Interviewer: The target is a proteinase inhibitor from a flowering plant, with this sequence: MPLCPGAGKKSWPEVVGQSGEDAAAKIERENHNVRAIVIPEGSATTLDRRCDRVWVWVNRNGTVTKAPKVG

The starting antibody Fv, numbered sequentially along each chain, is: VH: QVQLVQSGAEVKKPGASVKVSCKGSGYTFTSHAIHWVRQAPGQRLEWIGEILPRAGVKKYNQKFKGRVTLTVDISASTAYMELSSLRSEDTAVYYCAREFIDLSDRALDIWGQGTLVTVSS VL: DVVMTQSPLSLPVTPGEPASISCRSSQSPVDEGGYPELNWYLQKPGQSPQLLIYGISNRFSGVPDRFSGSGSGTDFTLKISRVEAEDVGVYYCMQNLNFKYTFGQGTKVEIK

Co-folded model of the target and the binder:
Amino acid sequence: MPLCPGAGKKSWPEVVGQSGEDAAAKIERENHNVRAIVIPEGSATTLDRRCDRVWVWVNRNGTVTKAPKVG
Amino acid sequence: QVQLVQSGAEVKKPGASVKVSCKGSGYTFTSHAIHWVRQAPGQRLEWIGEILPRAGVKKYNQKFKGRVTLTVDISASTAYMELSSLRSEDTAVYYCAREFIDLSDRALDIWGQGTLVTVSS
Amino acid sequence: DVVMTQSPLSLPVTPGEPASISCRSSQSPVDEGGYPELNWYLQKPGQSPQLLIYGISNRFSGVPDRFSGSGSGTDFTLKISRVEAEDVGVYYCMQNLNFKYTFGQGTKVEIK
Repeated sequence: MPLCPGAGKKSWPEVVGQSGEDAAAKIERENHNVRAIVIPEGSATTLDRRCDRVWVWVNRNGTVTKAPKVG
Repeated sequence: QVQLVQSGAEVKKPGASVKVSCKGSGYTFTSHAIHWVRQAPGQRLEWIGEILPRAGVKKYNQKFKGRVTLTVDISASTAYMELSSLRSEDTAVYYCAREFIDLSDRALDIWGQGTLVTVSS
Repeated sequence: DVVMTQSPLSLPVTPGEPASISCRSSQSPVDEGGYPELNWYLQKPGQSPQLLIYGISNRFSGVPDRFSGSGSGTDFTLKISRVEAEDVGVYYCMQNLNFKYTFGQGTKVEIK
């Protein structure tokens, strides 16, 4: 059973290497049921999974370092 | 300092339209959703809708669907709410509010000063 | 739509006394596949609303520790351990299940 059922795109591997802001905008345009949250690598987060959230992990330059996905 | 500043009070006749502006300053405008909330005299707060400035994504309270349009001008850091086909029951103070997200919890942390819209014959 | 019901609607208090405001939702966010996001706002006389509590129990920056939030399921509570004169105004709960935001009726807190 998928963790986050429902329609819409759930992963954005193509944005790795882009700015976190540009990635967040694309994510939110392509899935209207999420908020993209730009977060520096190493930041503490909760251990939960959510279907209305996409973490956008960025390095010190604000560059996306991991493929964002719903969770 | 973070603030939202709204346009001034308006007096309208039934059937007209009104467009309220909300200018954000002191923060990255595109990083926060803007919500619109109204309060008729002596009544509870009522959510109208939200817009995500960086994506242009909008969501509306179904009560207002077809009569409300939310837009942004990113270069001016300004959000707009237009309400058409005004009725006397649309008389209210209209607020814009900024969405704040802490890890995943959402709330409205900064509110504009409110714009009184009076609809009278 | 989720209906939020507050009680009491009017709450006269003596300064220094505790106050408690209840907020009940018509649907449980968790039972509907949502997340438990319940906020509390205060609207002081003549002012815009201000955020007090978010995520059920998190105090927003600058909010005095006499304010606390709790709850689960459909039942939520805002407590003020010792009411001060500056706490007068109308208190609203708000929920945002599935990006649909609804407020309670408000609870008017006033000094008697």

Designer: All structures and binding outcomes here are computed predictions, not measurements.

Interviewer: What does heavy-chain Ser104Trp do in CDR-H3?

Designer: It is predicted to impair binding. Serine lies against target Arg50 and hydrogen-bonds to target Arg53. Tryptophan instead meets target Thr46, with a backbone hydrogen bond to Arg50, while light-chain Tyr35 loses target Cys51 and Asp52. The bulky ring may disturb the fit nearby.

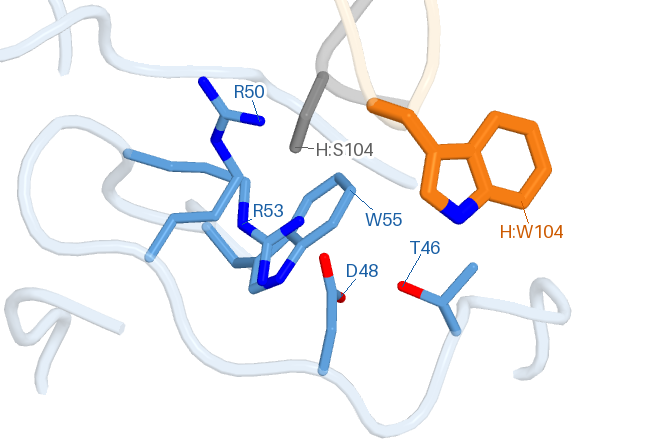
Heavy-chain Ser104Trp, with the old side chain gray, the new one orange, and target residues including Thr46, Arg50 and Arg53 blue. The close-ups each come from a single predicted structure, whose polar contacts are dashed; the text follows the consensus of the predictions, so the two can differ.

Interviewer: And heavy-chain Leu52Asn/Ile101Glu, spanning CDR-H2 and CDR-H3?

Designer: That mutant underperforms in silico. Leu52 rests against target Glu28 and Arg35, and Ile101 against Arg35. The replacements offer a hydrogen bond to Glu28 and a salt bridge to Arg35, while light-chain Tyr35 loses the same contacts as before. Polar bonds may not repay the lost nonpolar packing, though I cannot blame either replacement alone.

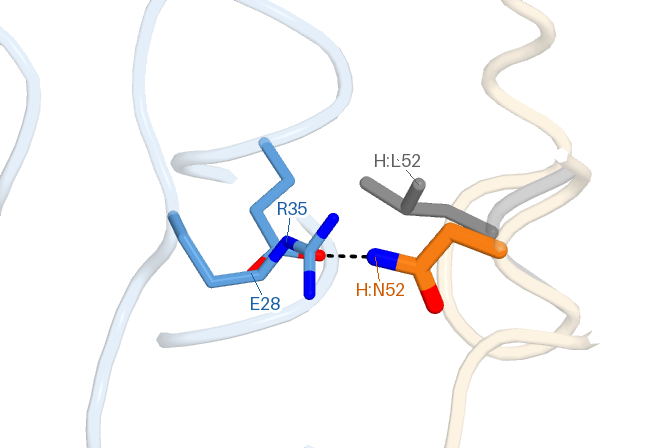
Heavy-chain Leu52Asn with target Glu28 and Arg35.

Interviewer: What about heavy-chain Leu52Phe?

Designer: Phenylalanine is predicted to impair binding. It touches target Glu28 and Arg35 just as leucine does, so the contacts don't explain the loss.

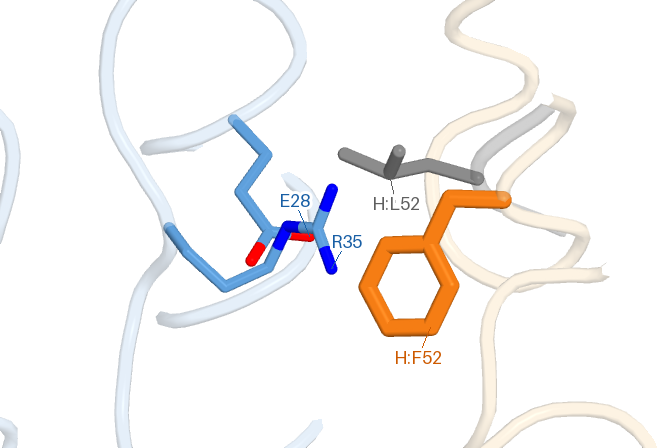
Heavy-chain Leu52Phe beside target Glu28 and Arg35.

Interviewer: And the smaller heavy-chain Leu52Val?

Designer: It also underperforms in silico. Valine hardly reaches target Glu28 and Arg35. Together, these variants suggest a space suited to leucine's size and shape.

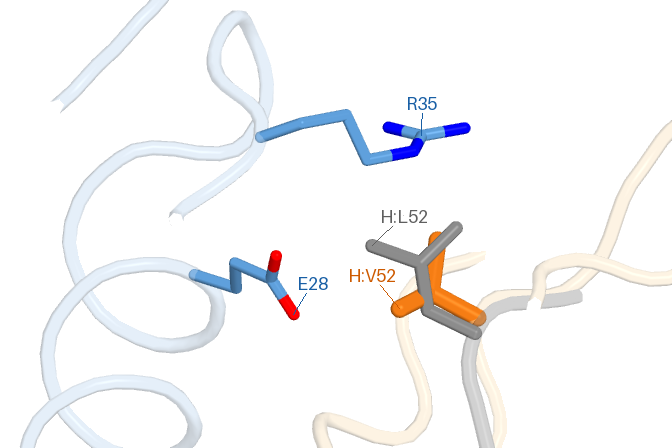
Heavy-chain Leu52Val near target Glu28 and Arg35.

Interviewer: How does heavy-chain Asp102Leu/light-chain Tyr35Ile fare?

Designer: Predicted binding is about unchanged, so neither is kept. Position 102 in CDR-H3 has no stable target contact either way. In CDR-L1, isoleucine retains tyrosine's contact with target Arg50, but loses Asp52 and the hydrogen bond to the Cys51 backbone. Those interactions may be dispensable.

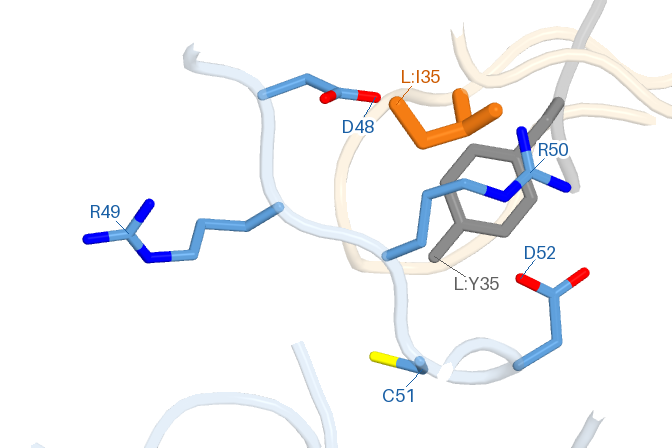
Light-chain Tyr35Ile with target Arg50, Cys51 and Asp52.

Interviewer: What happens with light-chain Tyr101Arg in CDR-L3?

Designer: The replacement is predicted to impair binding. Tyrosine only grazes target Arg35, whereas arginine puts a positive charge beside it, and light-chain Phe99 loses its contact with Arg35. Repulsion is a plausible cause.

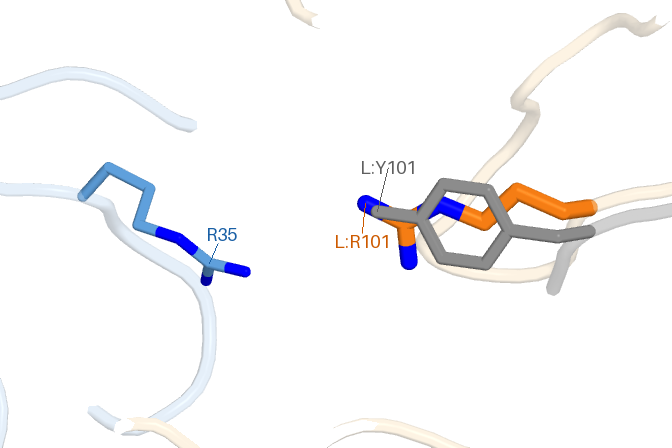
Light-chain Tyr101Arg beside target Arg35.

Interviewer: And light-chain Tyr101Lys?

Designer: It roughly ties with the working design in silico, so tyrosine stays. Lysine makes no lasting target contact, although some CDR-H3 contacts shift. It may escape arginine's penalty because its charge doesn't settle beside target Arg35.

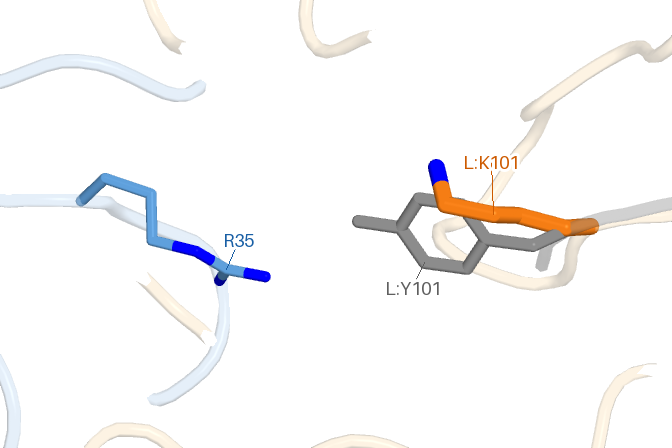
Light-chain Tyr101Lys with target Arg35.

Interviewer: What about heavy-chain Arg54Lys/Ala55Asn in CDR-H2?

Designer: This pair is predicted to impair binding severely. Arg54 forms salt bridges with target Glu21 and Glu28, lies along Ala24 and Ala25, and hydrogen-bonds to the Ala36 backbone. Heavy-chain Ala55 touches the same Glu28. The mutant cannot be placed reliably on the target, so its contacts are unknown.

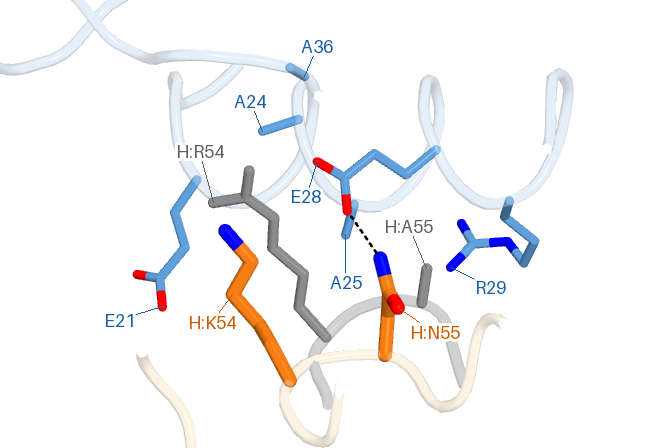
Heavy-chain Arg54Lys/Ala55Asn with target Glu21, Ala24, Ala25, Glu28 and Ala36.

Interviewer: Further along that loop, what does heavy-chain Val57Gln do?

Designer: Glutamine underperforms valine in silico. Both lean on target His32, so the contacts offer no clear reason.

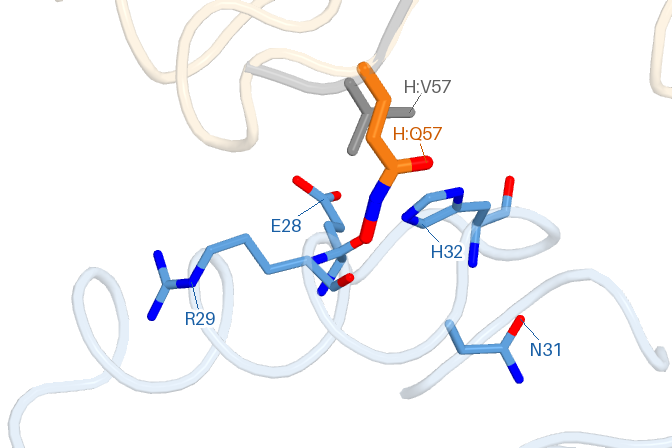
Heavy-chain Val57Gln near target Glu28, Arg29 and His32.

Interviewer: And heavy-chain Ala55Ser?

Designer: It is predicted to improve binding and joins the working design. Serine keeps alanine's contact with target Glu28, adds a hydrogen bond to it, and reaches target Ala25. A small hydroxyl-bearing side chain seems to suit this face of the helix, engaging the glutamate without crowding it.

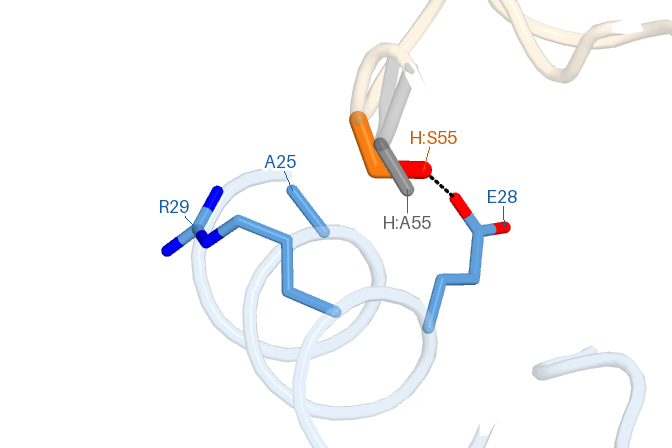
Heavy-chain Ala55Ser with target Ala25, Glu28 and Arg29.

Interviewer: On that background, how does heavy-chain Val57Asn compare?

Designer: It underperforms the working design in silico. Valine now covers target Glu28, Arg29 and His32. Asparagine hydrogen-bonds to His32 and the Glu28 backbone, but gives up Arg29, and heavy-chain Ser55 loses its hydrogen bond. The new bonds apparently don't compensate for what they displace.

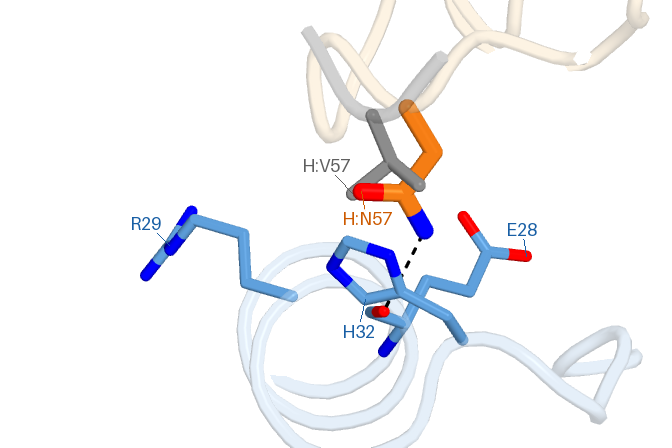
Heavy-chain Val57Asn with target Glu28, Arg29 and His32.

Interviewer: What about heavy-chain Asp105Pro in CDR-H3?

Designer: Proline outperforms aspartate in silico and is carried forward. Either residue merely brushes target Arg50, so direct contact doesn't explain it. Elsewhere, heavy-chain Arg54 gains packing against target Glu28 and heavy-chain Leu103 against target Thr45, while heavy-chain Ser104 stops resting on Arg50. Proline restricts the backbone and may favor a useful loop shape.

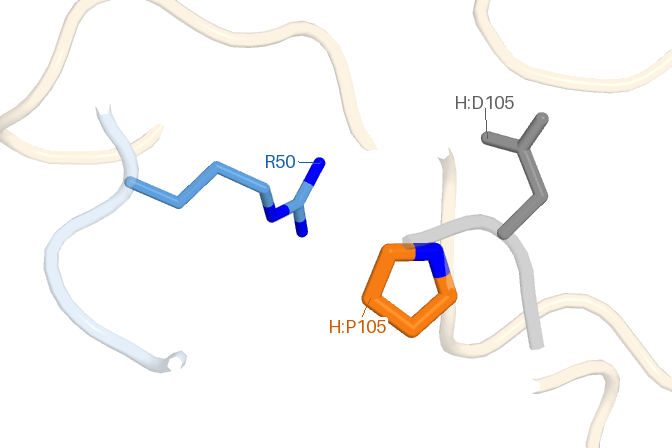
Heavy-chain Asp105Pro near target Arg50.

Interviewer: How does heavy-chain Arg54Lys/Val57Ile fare?

Designer: It underperforms in silico by a wide margin. Isoleucine preserves valine's contacts with target Arg29 and His32. Lysine keeps arginine's packing and backbone hydrogen bond, but loses the salt bridges to target Glu21 and Glu28. Arginine's broad charged group probably spans those acids better, though this pair doesn't isolate it.

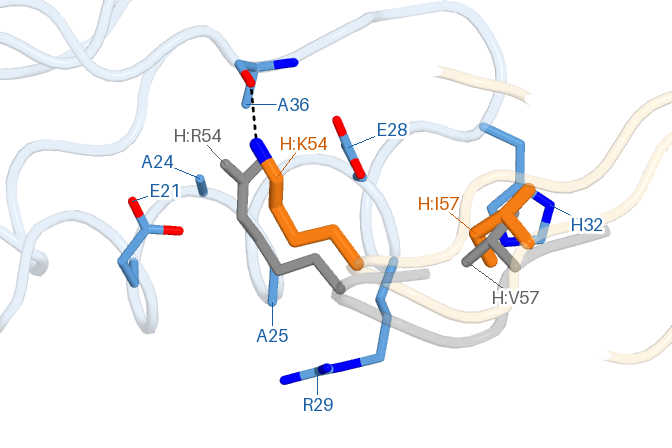
Heavy-chain Arg54Lys/Val57Ile with target Glu21, Glu28, Arg29 and His32.

Interviewer: And heavy-chain Ala33Gln/light-chain Phe99Glu?

Designer: Together they are predicted to impair binding greatly. Ala33 in CDR-H1 scarcely meets target Arg35, while Phe99 in CDR-L3 lies across target Asn33, Val34, Arg35 and Asp52. No trustworthy bound arrangement emerges for the mutant. Losing the ring, placing an acid near Asp52 or crowding Arg35 could each contribute.

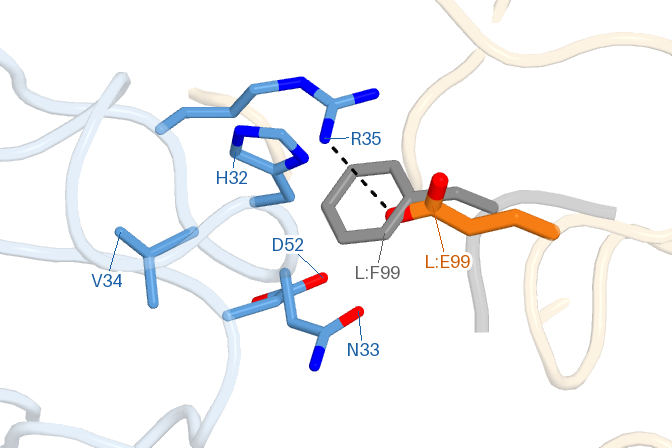
Light-chain Phe99Glu with target Asn33, Val34, Arg35 and Asp52.

Interviewer: What does light-chain Tyr35Ile do alone?

Designer: It leaves predicted binding much the same and isn't adopted. Tyrosine now touches target Asp48, Arg49 and Arg50, and isoleucine retains Asp48 and Arg50. The aromatic ring appears unnecessary here.

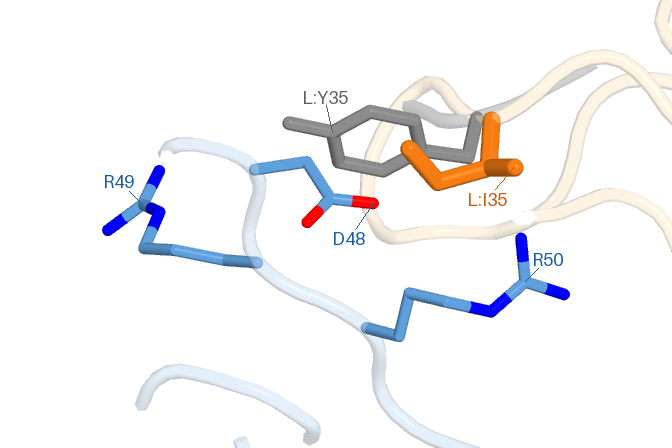
Light-chain Tyr35Ile beside target Asp48, Arg49 and Arg50.

Interviewer: What about heavy-chain Ser55Arg/Val57Asn?

Designer: In silico, the mutant underperforms heavily. Arg55 forms a salt bridge with target Glu28, and Asn57 hydrogen-bonds to it. However, valine's packing against target Arg29 and His32 disappears, heavy-chain Leu52 loses Glu28, and heavy-chain Arg54 leaves target Ala24 and Ala25. The pair seems to unseat CDR-H2 from its close fit on the helix.

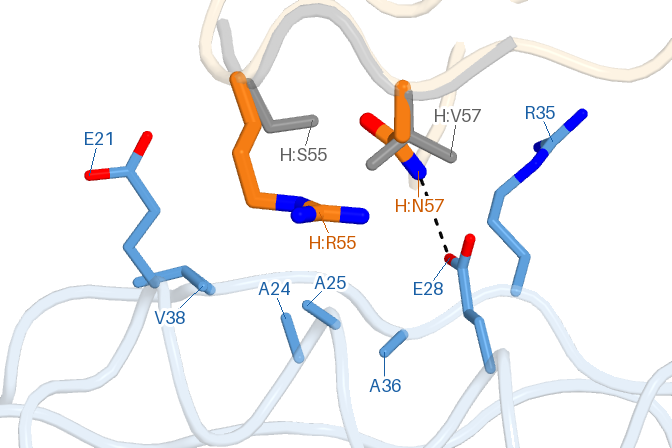
Heavy-chain Ser55Arg/Val57Asn, with the old binder laid onto the new pose, near target Glu21, Ala24, Ala25 and Glu28.

Interviewer: And light-chain Tyr35Ile/Glu37Gln in CDR-L1?

Designer: This combination is predicted to improve binding, and both replacements are kept. Glu37 forms a salt bridge with target Arg50 but sits near the negative target Asp52. Glutamine gives up both the bridge and the repulsion, only skimming Asp52. Ile35 has just a glancing contact with target Arg49 and Arg50, and heavy-chain Ile101 gains target Ile37. Since Tyr35Ile alone is neutral, removing the charge is the likely benefit, although it might depend on the isoleucine.

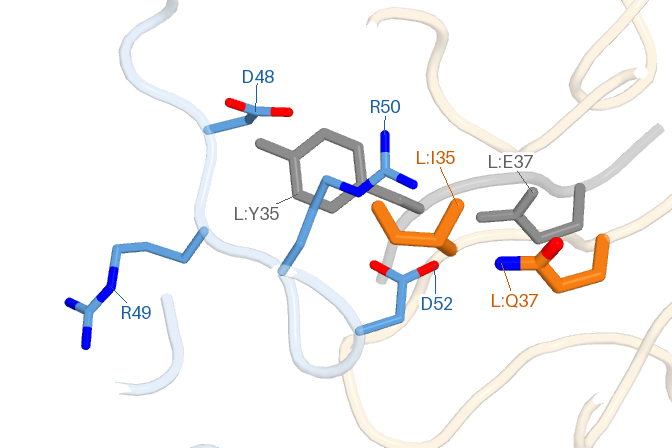
Light-chain Tyr35Ile/Glu37Gln with target Arg49, Arg50 and Asp52.

Interviewer: Which design is best overall?

Designer: The one carrying heavy-chain Ala55Ser/Asp105Pro and light-chain Tyr35Ile/Glu37Gln. It far outperforms the start in silico, with a confidently predicted interface. Its sequence is: VH: QVQLVQSGAEVKKPGASVKVSCKGSGYTFTSHAIHWVRQAPGQRLEWIGEILPRSGVKKYNQKFKGRVTLTVDISASTAYMELSSLRSEDTAVYYCAREFIDLSPRALDIWGQGTLVTVSS VL: DVVMTQSPLSLPVTPGEPASISCRSSQSPVDEGGIPQLNWYLQKPGQSPQLLIYGISNRFSGVPDRFSGSGSGTDFTLKISRVEAEDVGVYYCMQNLNFKYTFGQGTKVEIK

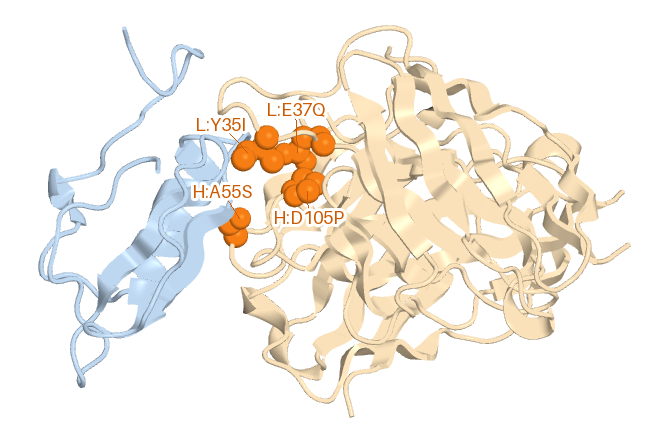
The whole final complex, with the target pale blue, the binder pale orange and side chains that differ from the start as orange spheres.

Interviewer: So what does this target want from a binder?

Designer: The predictions favor a close fit between CDR-H2 and the target helix. On the heavy chain, that means arginine at 54 to bridge target Glu21 and Glu28, a small hydrogen-bonding serine at 55, leucine at 52 and compact, nonpolar valine at 57. Target Arg35 is the other focus, paired with heavy-chain Glu50 and Glu99 and flanked by nonpolar heavy-chain Leu52 and Ile101 and aromatic light-chain Phe99. Proline at heavy-chain 105 is also favored, as is neutral glutamine at light-chain 37 alongside isoleucine at 35.

The predictions argue against tryptophan at heavy-chain 104, resizing heavy-chain Leu52, and arginine at light-chain 101 beside target Arg35. They also disfavor trading packing at heavy-chain 52 and 57 for polar contacts. On this helix, a new hydrogen bond appears to help when the surrounding fit is preserved.